# Design review: a nanobody against a HicA family toxin

The target was a type II toxin-antitoxin system HicA family toxin from Alphaproteobacteria.

Target sequence: MADYRRDLIKILKASGCEFVRQANGSHELWQSPISGKRFVVQHDLRSRKSANNILKQAGIDEAF

Starting nanobody, numbered sequentially rather than by an antibody scheme: QVQLVESGGGLVQAGGSLRLSCAVSGRTDSIYFVGWFRQAPGKEREFVAGIRWINDKTYVADSAKGRFTISRDNAKNSVYLQMDSLKPEDTALYYCAAFAPPDDDDDDSYRLTVYWGQGTQVTVSS

Predicted structure:
């Protein structure tokens, strides 16, 4: 069963992204210095498409 | 502690080139990411280019793609921004910044400390 969360967070931290706060439903709010955007990282991240969408919001030109 | 000192700014005509340098010192082995940012008068600071410390992967903002290149010299702990085909719109104060874990935080922290340099002015005349 795929789980993208741990690998996604490694990429986010390595790219200067930072956790901002806990949001509702165990979701986390993050921000990226690259895109200047805040975005949600869900607790249960099993979809490649969802993980790649988070990378896009962060301005990180990578994909799973 | 991480310290950053920018240099290489100046006045250049449109179409010209400049190379900015960022000398990084202190606890350089803890750094995750170094980026160049710029701020023009009356505008918000914006990302220009960055380099991931662990594997040298680079990112360049859309406004600078094809014109600016970021690179690193590990022996000198320096990060460079080569700026070619400069436009008046590139006129700004340019900062380098290092993103690192907080000094007093544990391994599970998602938080970062950002260390900024004092900036170097780039002015592009038409």
């Amino acid at each position: 069963m795929a789980d993208y969360r741990r690998d996604l967070i490694k990429i986010l931290k390595a790219s200067g992204c930072e956790f901002v706060r806990q949001a509702n439903g165990s979701h986390e709010l993050w921000q990226s210095p690259i895109s200047g955007k805040r975005f949600v990282v869900q607790h249960d991240l099993r979809s490649r498409k969802s993980a790649n969408n988070i990378l896009k919001q962060a301005g990180i030109d990578e994909a799973f | 502690q991480v310290q950053l000192v920018e240099s290489g700014g100046g006045l250049v005509q449109a179409g010209g080139s400049l190379r900015l340098s960022c000398a990084v010192s202190g606890r350089t082995d803890s750094i995750y990411f170094v980026g160049w940012f710029r701020q023009a008068p009356g505008k918000e600071r914006e990302f220009v280019a960055g380099i991931r410390w662990i594997n040298d992967k680079t990112y360049v903002a859309d406004s600078a793609k094809g014109r600016f290149t970021i690179s690193r010299d590990n022996a000198k702990n320096s990060v460079y921004l080569q700026m070619d085909s400069l436009k008046p719109e590139d006129t700004a104060l340019y900062y380098c910044a290092a993103f690192a874990p907080p000094d007093d935080d544990d391994d599970d922290s998602y938080r970062l400390t950002v260390y900024w340099g004092q900036g170097t002015q780039v002015t592009v005349s038409s």

All structures, and the effects judged from their interfaces, were computed rather than measured.

## 1. Tyr59Arg

Tyr59Arg, in the binder's CDR2, was predicted to be damaging. The tyrosine had rested against target Ile34 and Ile60 and hydrogen-bonded to Glu62, whereas the arginine candidate could not be placed reliably. Although arginine might complement the glutamate, the isoleucines probably needed the ring's nonpolar face.

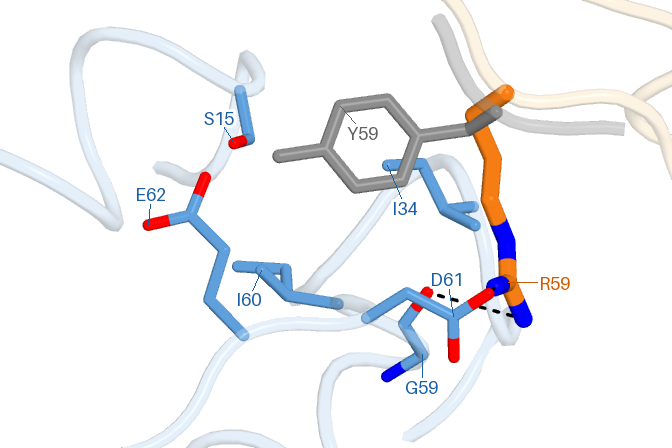
Tyr59Arg, with the old side chain gray, the new one orange and target residues, including Ile34, Ile60 and Glu62, blue. The close-ups each come from a single predicted structure, whose polar contacts are dashed; some don't hold up in repeat predictions, and the text doesn't count them.

## 2. Arg111Trp

The CDR3 mutation Arg111Trp left predicted affinity about the same. Arginine had no consistent partner, while tryptophan lay against target Phe19. The added aromatic contact brought no evident benefit, so the starting design remained the baseline.

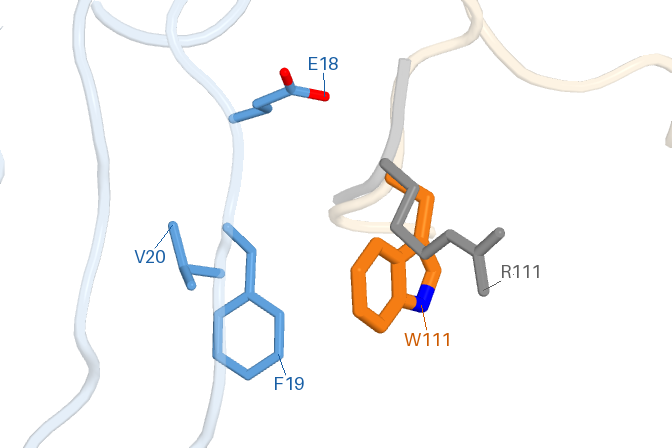
Arg111Trp beside target Glu18, Phe19 and Val20.

## 3. Tyr32Ile

Tyr32Ile, in CDR1, was predicted to be tolerated but was not adopted. The smaller side chain kept contact with target Lys13 and lost Ala14, both in a helix, while binder Tyr59 gained a hydrogen bond to target Ser15. The ring at position 32 appeared dispensable.

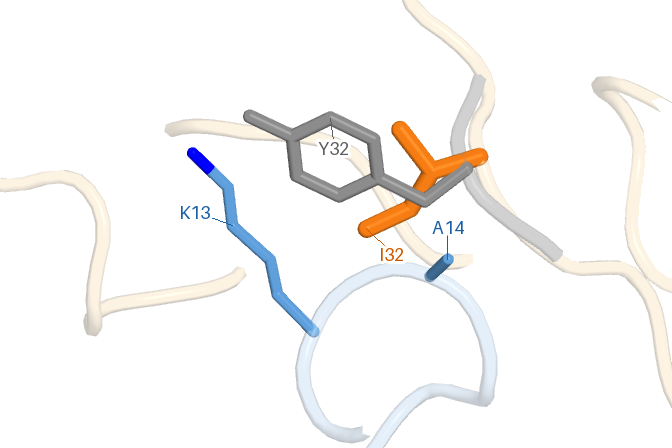
Tyr32Ile with target Lys13 and Ala14.

## 4. Asp29Ser and Tyr32Gln

Combining Asp29Ser and Tyr32Gln in CDR1 made little difference to the modelled interaction, and the baseline stood. Binder position 29 had no lasting target contact with either side chain. Gln32 only grazed target Lys13 and Ala14, again suggesting that the tyrosine's packing there contributed little.

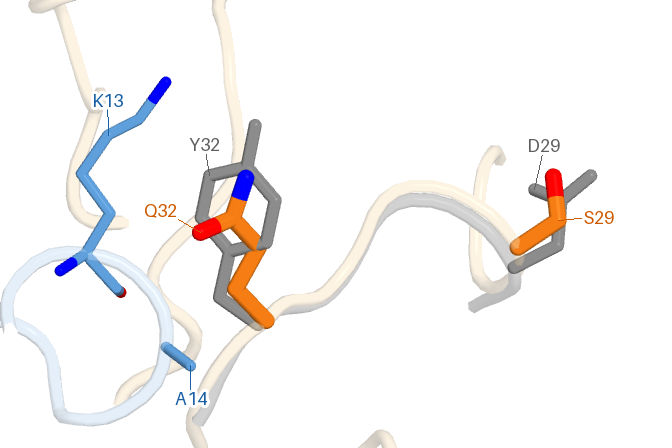
Tyr32Gln and Asp29Ser, shown with target Lys13 and Ala14.

## 5. Tyr32Ile and Tyr110Leu

Tyr32Ile together with the CDR3 mutation Tyr110Leu was predicted to be harmless, with no gain to carry forward. Ile32 again touched only target Lys13. Leu110 preserved the tyrosine's packing against target Ile9, Phe19 and Trp30, lost its hydrogen bond to Arg5, and formed a backbone-to-backbone hydrogen bond with Phe19. Elsewhere, binder Arg111 bonded to the backbone of target Val20, and binder Lys57 left target Glu62. These changes may have offset one another.

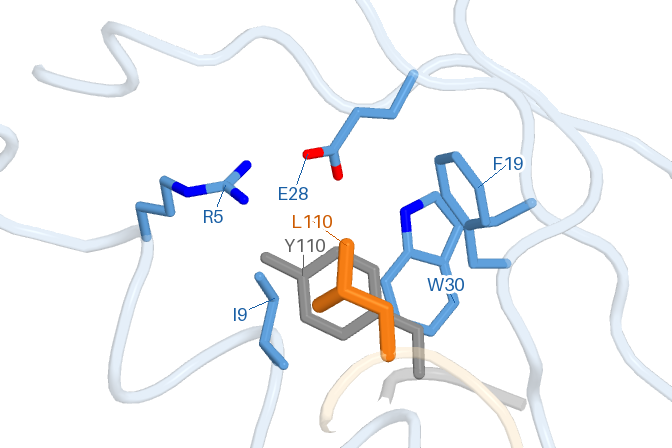
Tyr110Leu among target Arg5, Ile9, Phe19, Glu28 and Trp30.

## 6. Tyr110Lys

With Tyr110Lys, predicted affinity increased, and this candidate became the baseline. The lysine gave up the contact with target Ile9 and the hydrogen bond to Arg5, but lay along Phe19, Glu28 and Trp30 and formed a salt bridge with Glu28. Backbone hydrogen bonds also appeared from Lys110 to target Phe19 and from binder Leu112 to target Glu18.

The leucine candidate had made the same Phe19 bond without benefit, so the salt bridge was the likelier cause. It apparently outweighed the cost of a positive charge near target Arg5.

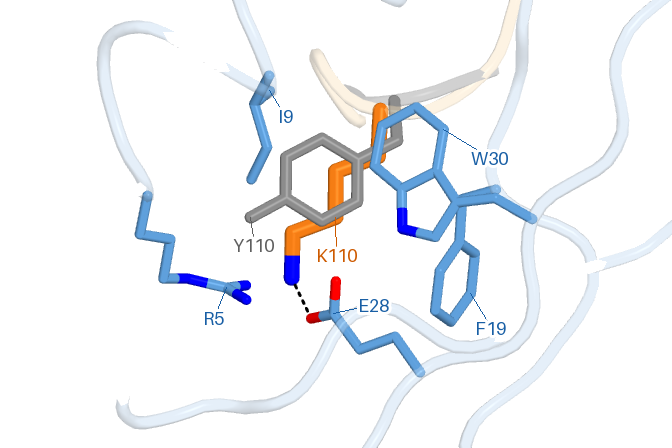
Tyr110Lys among target Arg5, Ile9, Phe19, Glu28 and Trp30.

## 7. Phe99Leu

Phe99Leu, in CDR3, made the modelled interaction much weaker. Phenylalanine had covered the target loop residues Gly16 and Pro33. With leucine, the nanobody sat differently and position 99 met target Ile60 instead. A flat ring against glycine and proline may have helped set the binding orientation.

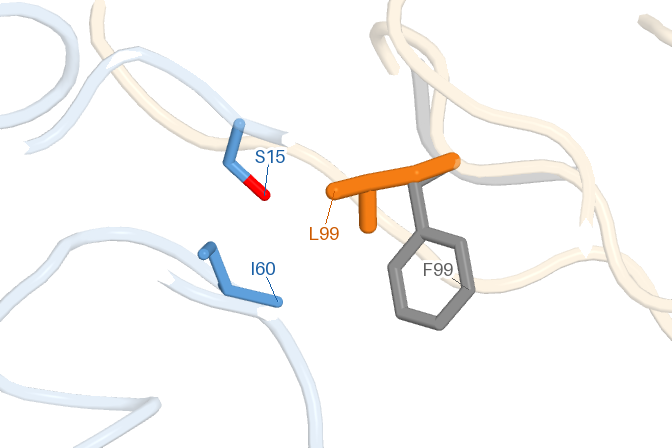
Phe99Leu with target Ser15 and Ile60, the old binder superimposed on the new pose.

## 8. Phe99Tyr and Pro101Asp

The CDR3 pair Phe99Tyr and Pro101Asp was predicted to be advantageous, and both entered the baseline. Tyr99 kept a ring against target Gly16 and Pro33 and also reached Glu18. Asp101 formed a salt bridge with target Lys13, where proline had made no stable contact.

Binder Phe33 gained target Ala14, binder Leu112 exchanged its contacts with target Glu18 for packing against Lys13, and binder Lys110 lost its backbone bond to target Phe19. Either mutation could have supplied the gain.

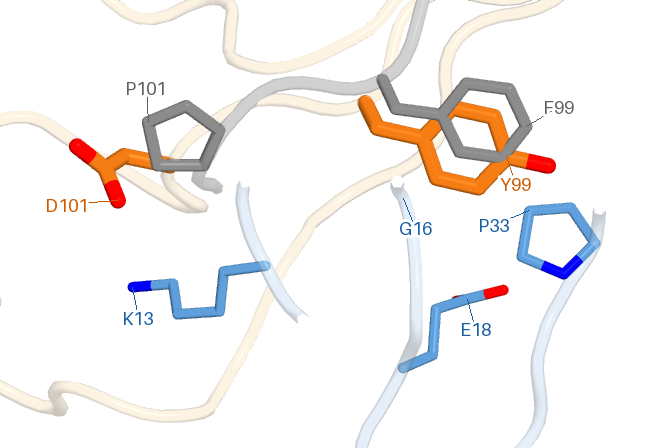
Phe99Tyr and Pro101Asp with target Lys13, Gly16, Glu18 and Pro33.

## 9. Asp101Leu

Asp101Leu lowered predicted affinity. Leucine could not replace the salt bridge and scarcely reached target Lys13, and a new backbone hydrogen bond between binder Asp107 and that lysine did not make up the difference. This suggested that the negative charge at position 101 was useful in itself, and the aspartate stayed.

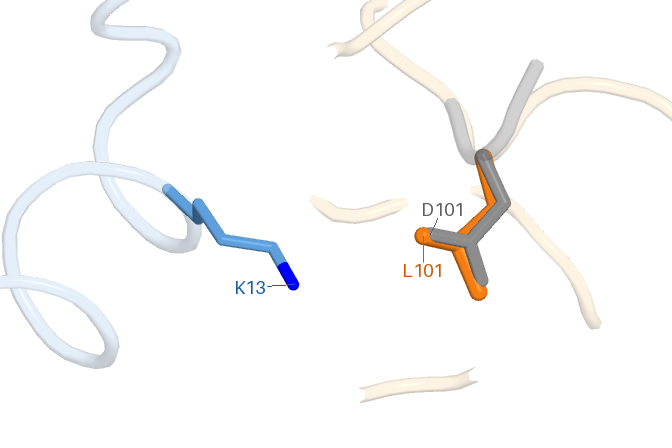
Asp101Leu next to target Lys13.

## 10. Arg52Pro

In CDR2, Arg52Pro was predicted to be severely harmful. Arginine had packed against target Ala14, hydrogen-bonded to Ser15 and formed a salt bridge with Glu62. Proline retained only a glancing contact with Ala14, and may also have strained the binder's backbone. Binder Tyr99 lost target Pro33, and new hydrogen bonds from binder Lys57 and Tyr59 to the backbone of target Asp61 did not compensate.

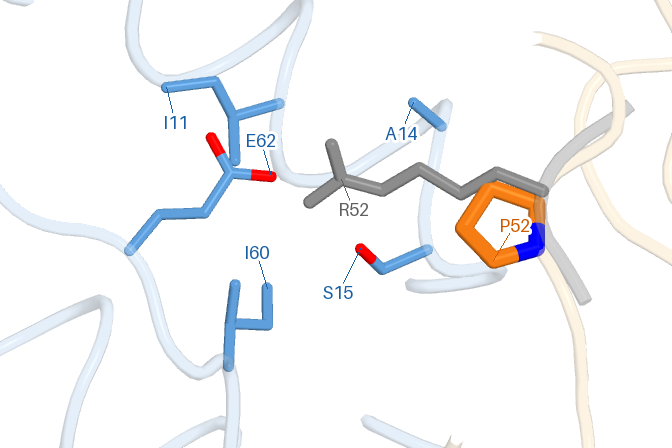
Arg52Pro with target residues including Ala14, Ser15 and Glu62.

## 11. Val114Asn

After Val114Asn in CDR3, the modelled interaction got stronger, and the mutation was kept. Valine had simply rested against target Glu18. Asparagine preserved that contact and added a hydrogen bond, its amide plausibly a better partner for a carboxylate. Meanwhile, binder Phe33 traded target Ala14 for Pro33, and binder Lys110 lost its packing against target Phe19 and Glu28.

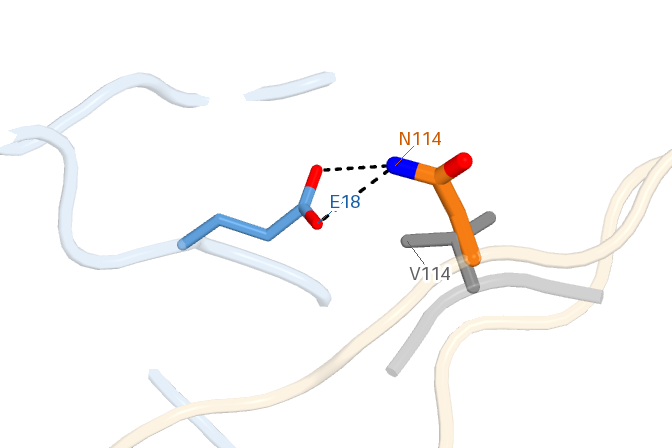
Val114Asn beside target Glu18.

## 12. Phe33Tyr and Asp101Tyr

When Phe33Tyr in CDR1 was combined with Asp101Tyr in CDR3, predicted affinity decreased sharply. Phe33 had nestled among target Ser15, Gly16, Pro33 and Ile34, while Asp101 only brushed target Lys13 in this baseline. The candidate had no dependable binding geometry. An added hydroxyl might have fitted poorly at the closely packed position 33, but its effect could not be separated from that of Asp101Tyr.

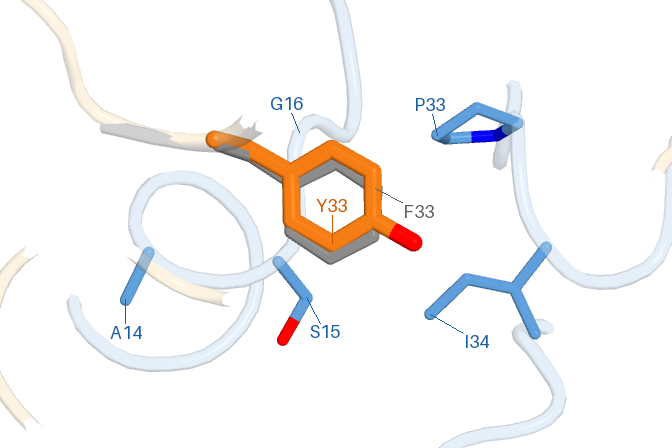
Phe33Tyr overlaid on the earlier design's pose, with target Ala14, Ser15, Gly16, Pro33 and Ile34.

## 13. Ser109Tyr and Leu112Pro

Ser109Tyr with Leu112Pro, both in CDR3, was predicted to be highly damaging. Where serine had hardly reached target Lys13, Tyr109 made a backbone hydrogen bond to it, hydrogen-bonded to Arg5 and Glu28, and packed against Ile9, Glu28 and Trp30. Binder Lys110 also gained target Phe19 and Gln22.

However, Pro112 lost the leucine's contacts with target Lys13 and Gly16. Binder Phe33 and Tyr99 both came away from target Pro33, and binder Arg111 from target Phe19. Proline may have distorted the loop, or the bulky tyrosine may have displaced it.

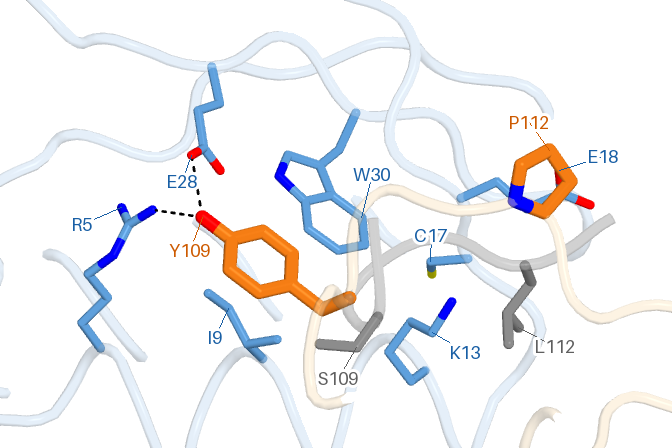
Ser109Tyr and Leu112Pro with target residues including Arg5, Ile9, Lys13, Glu28 and Trp30.

## 14. Phe33His

With Phe33His alone, predicted affinity was far lower. The phenylalanine's fit against target Ser15, Gly16, Pro33 and Ile34 gave way to a complex that could not be modelled with confidence. Histidine is smaller and more polar, so this patch seemed to need a hydrophobic ring.

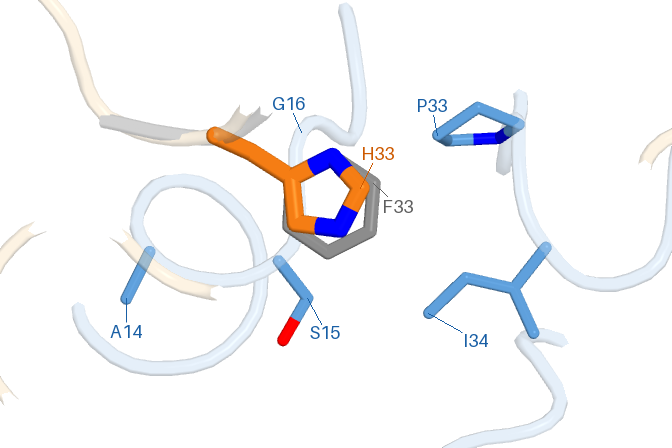
Phe33His overlaid on the earlier design's pose, with target Ala14, Ser15, Gly16, Pro33 and Ile34.

## 15. Tyr99His

Tyr99His left the modelled interaction far weaker. Histidine still touched target Gly16 and Glu18 and even hydrogen-bonded to Glu18, while binder Lys110 regained packing against target Phe19 and Glu28. Yet both His99 and binder Phe33 lost target Pro33. As with Phe99Leu, the result suggested that a large aromatic side chain was needed to cover that proline.

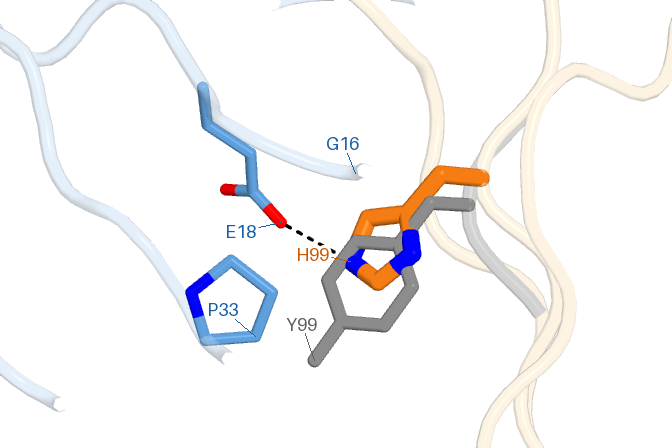
Tyr99His with target Gly16, Glu18 and Pro33.

## 16. Tyr32Asn and Ser109Arg

Together, Tyr32Asn and Ser109Arg were predicted to be helpful, and both joined the baseline. Asn32 kept target Lys13 but released Ala14, which binder Phe33 picked up. Arg109 made a backbone hydrogen bond to target Lys13 in place of serine's marginal contact. A closer fit around the target helix was a possible explanation, though neither mutation was tested alone.

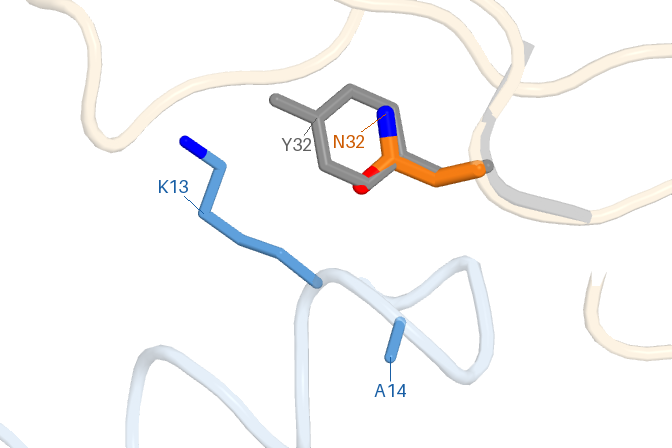
Tyr32Asn beside target Lys13 and Ala14.

## 17. Arg111Asn

Arg111Asn caused a large decrease in predicted affinity. By this stage Arg111 lay against target Phe19, and asparagine did too. The losses were elsewhere: binder Phe33 left target Ala14, binder Tyr59 lost a hydrogen bond to target Asp61, and binder Asp101 lost its salt bridge with target Lys13. Since tryptophan had been tolerated in the starting design, a large side chain here may have supported the loop's position regardless of charge.

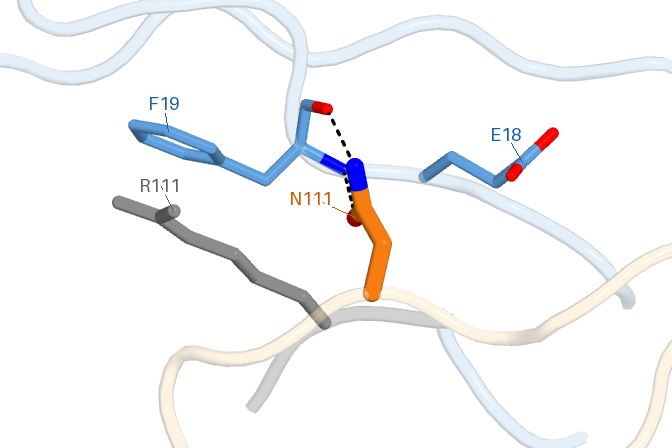
Arg111Asn with target Glu18 and Phe19.

## 18. Asn32Leu

Asn32Leu was predicted to be very harmful, so asparagine stayed. Both side chains touched target Lys13. Binder Leu112 gained target Glu18, and binder Tyr59 lost its hydrogen bond to target Asp61. These small shifts did not explain so large an effect, especially as isoleucine had been tolerated here in the starting design.

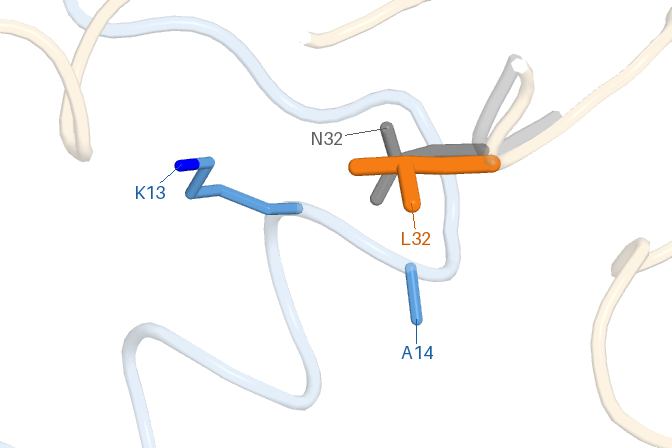
Asn32Leu beside target Lys13 and Ala14.

## The final design and what the target wants

Candidate 16 was the best overall, with far higher predicted affinity than the start and a confidently modelled interface. It carried Tyr32Asn, Phe99Tyr, Pro101Asp, Ser109Arg, Tyr110Lys and Val114Asn.

Final sequence: QVQLVESGGGLVQAGGSLRLSCAVSGRTDSINFVGWFRQAPGKEREFVAGIRWINDKTYVADSAKGRFTISRDNAKNSVYLQMDSLKPEDTALYYCAAYADPDDDDDDRKRLTNYWGQGTQVTVSS

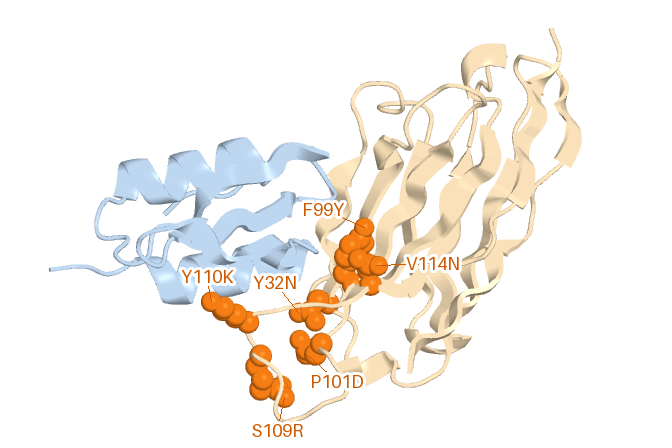
The whole final complex, with the target pale blue, the binder pale orange and side chains that differ from the start as orange spheres.

The predictions favored aromatic cover over target Gly16, Pro33 and Ile34. On the binder, that meant phenylalanine at 33, tyrosine or phenylalanine at 99, and tyrosine at 59, alongside the untested framework residues Phe37 and Phe47.

Around this patch, they favored complementary polar side chains: binder Arg52 for target Ser15 and Glu62, Asp101 for target Lys13, Lys110 for target Glu28, and Asn114 for target Glu18. Binder Lys57, never varied, ended up paired with target Asp61. A large residue appeared to suit binder position 111, while Asn32 and Arg109 were introduced only as a pair.

The predictions argued against histidine at binder position 33 or 99, leucine at 99 or 101, arginine at 59, proline at 52, and, in the final background, leucine at 32 or asparagine at 111. They also disfavored Phe33Tyr with Asp101Tyr, and Ser109Tyr with Leu112Pro. Every candidate in which binder position 99 was seen to lose target Pro33 had much lower predicted affinity, whatever hydrogen bonds it gained elsewhere.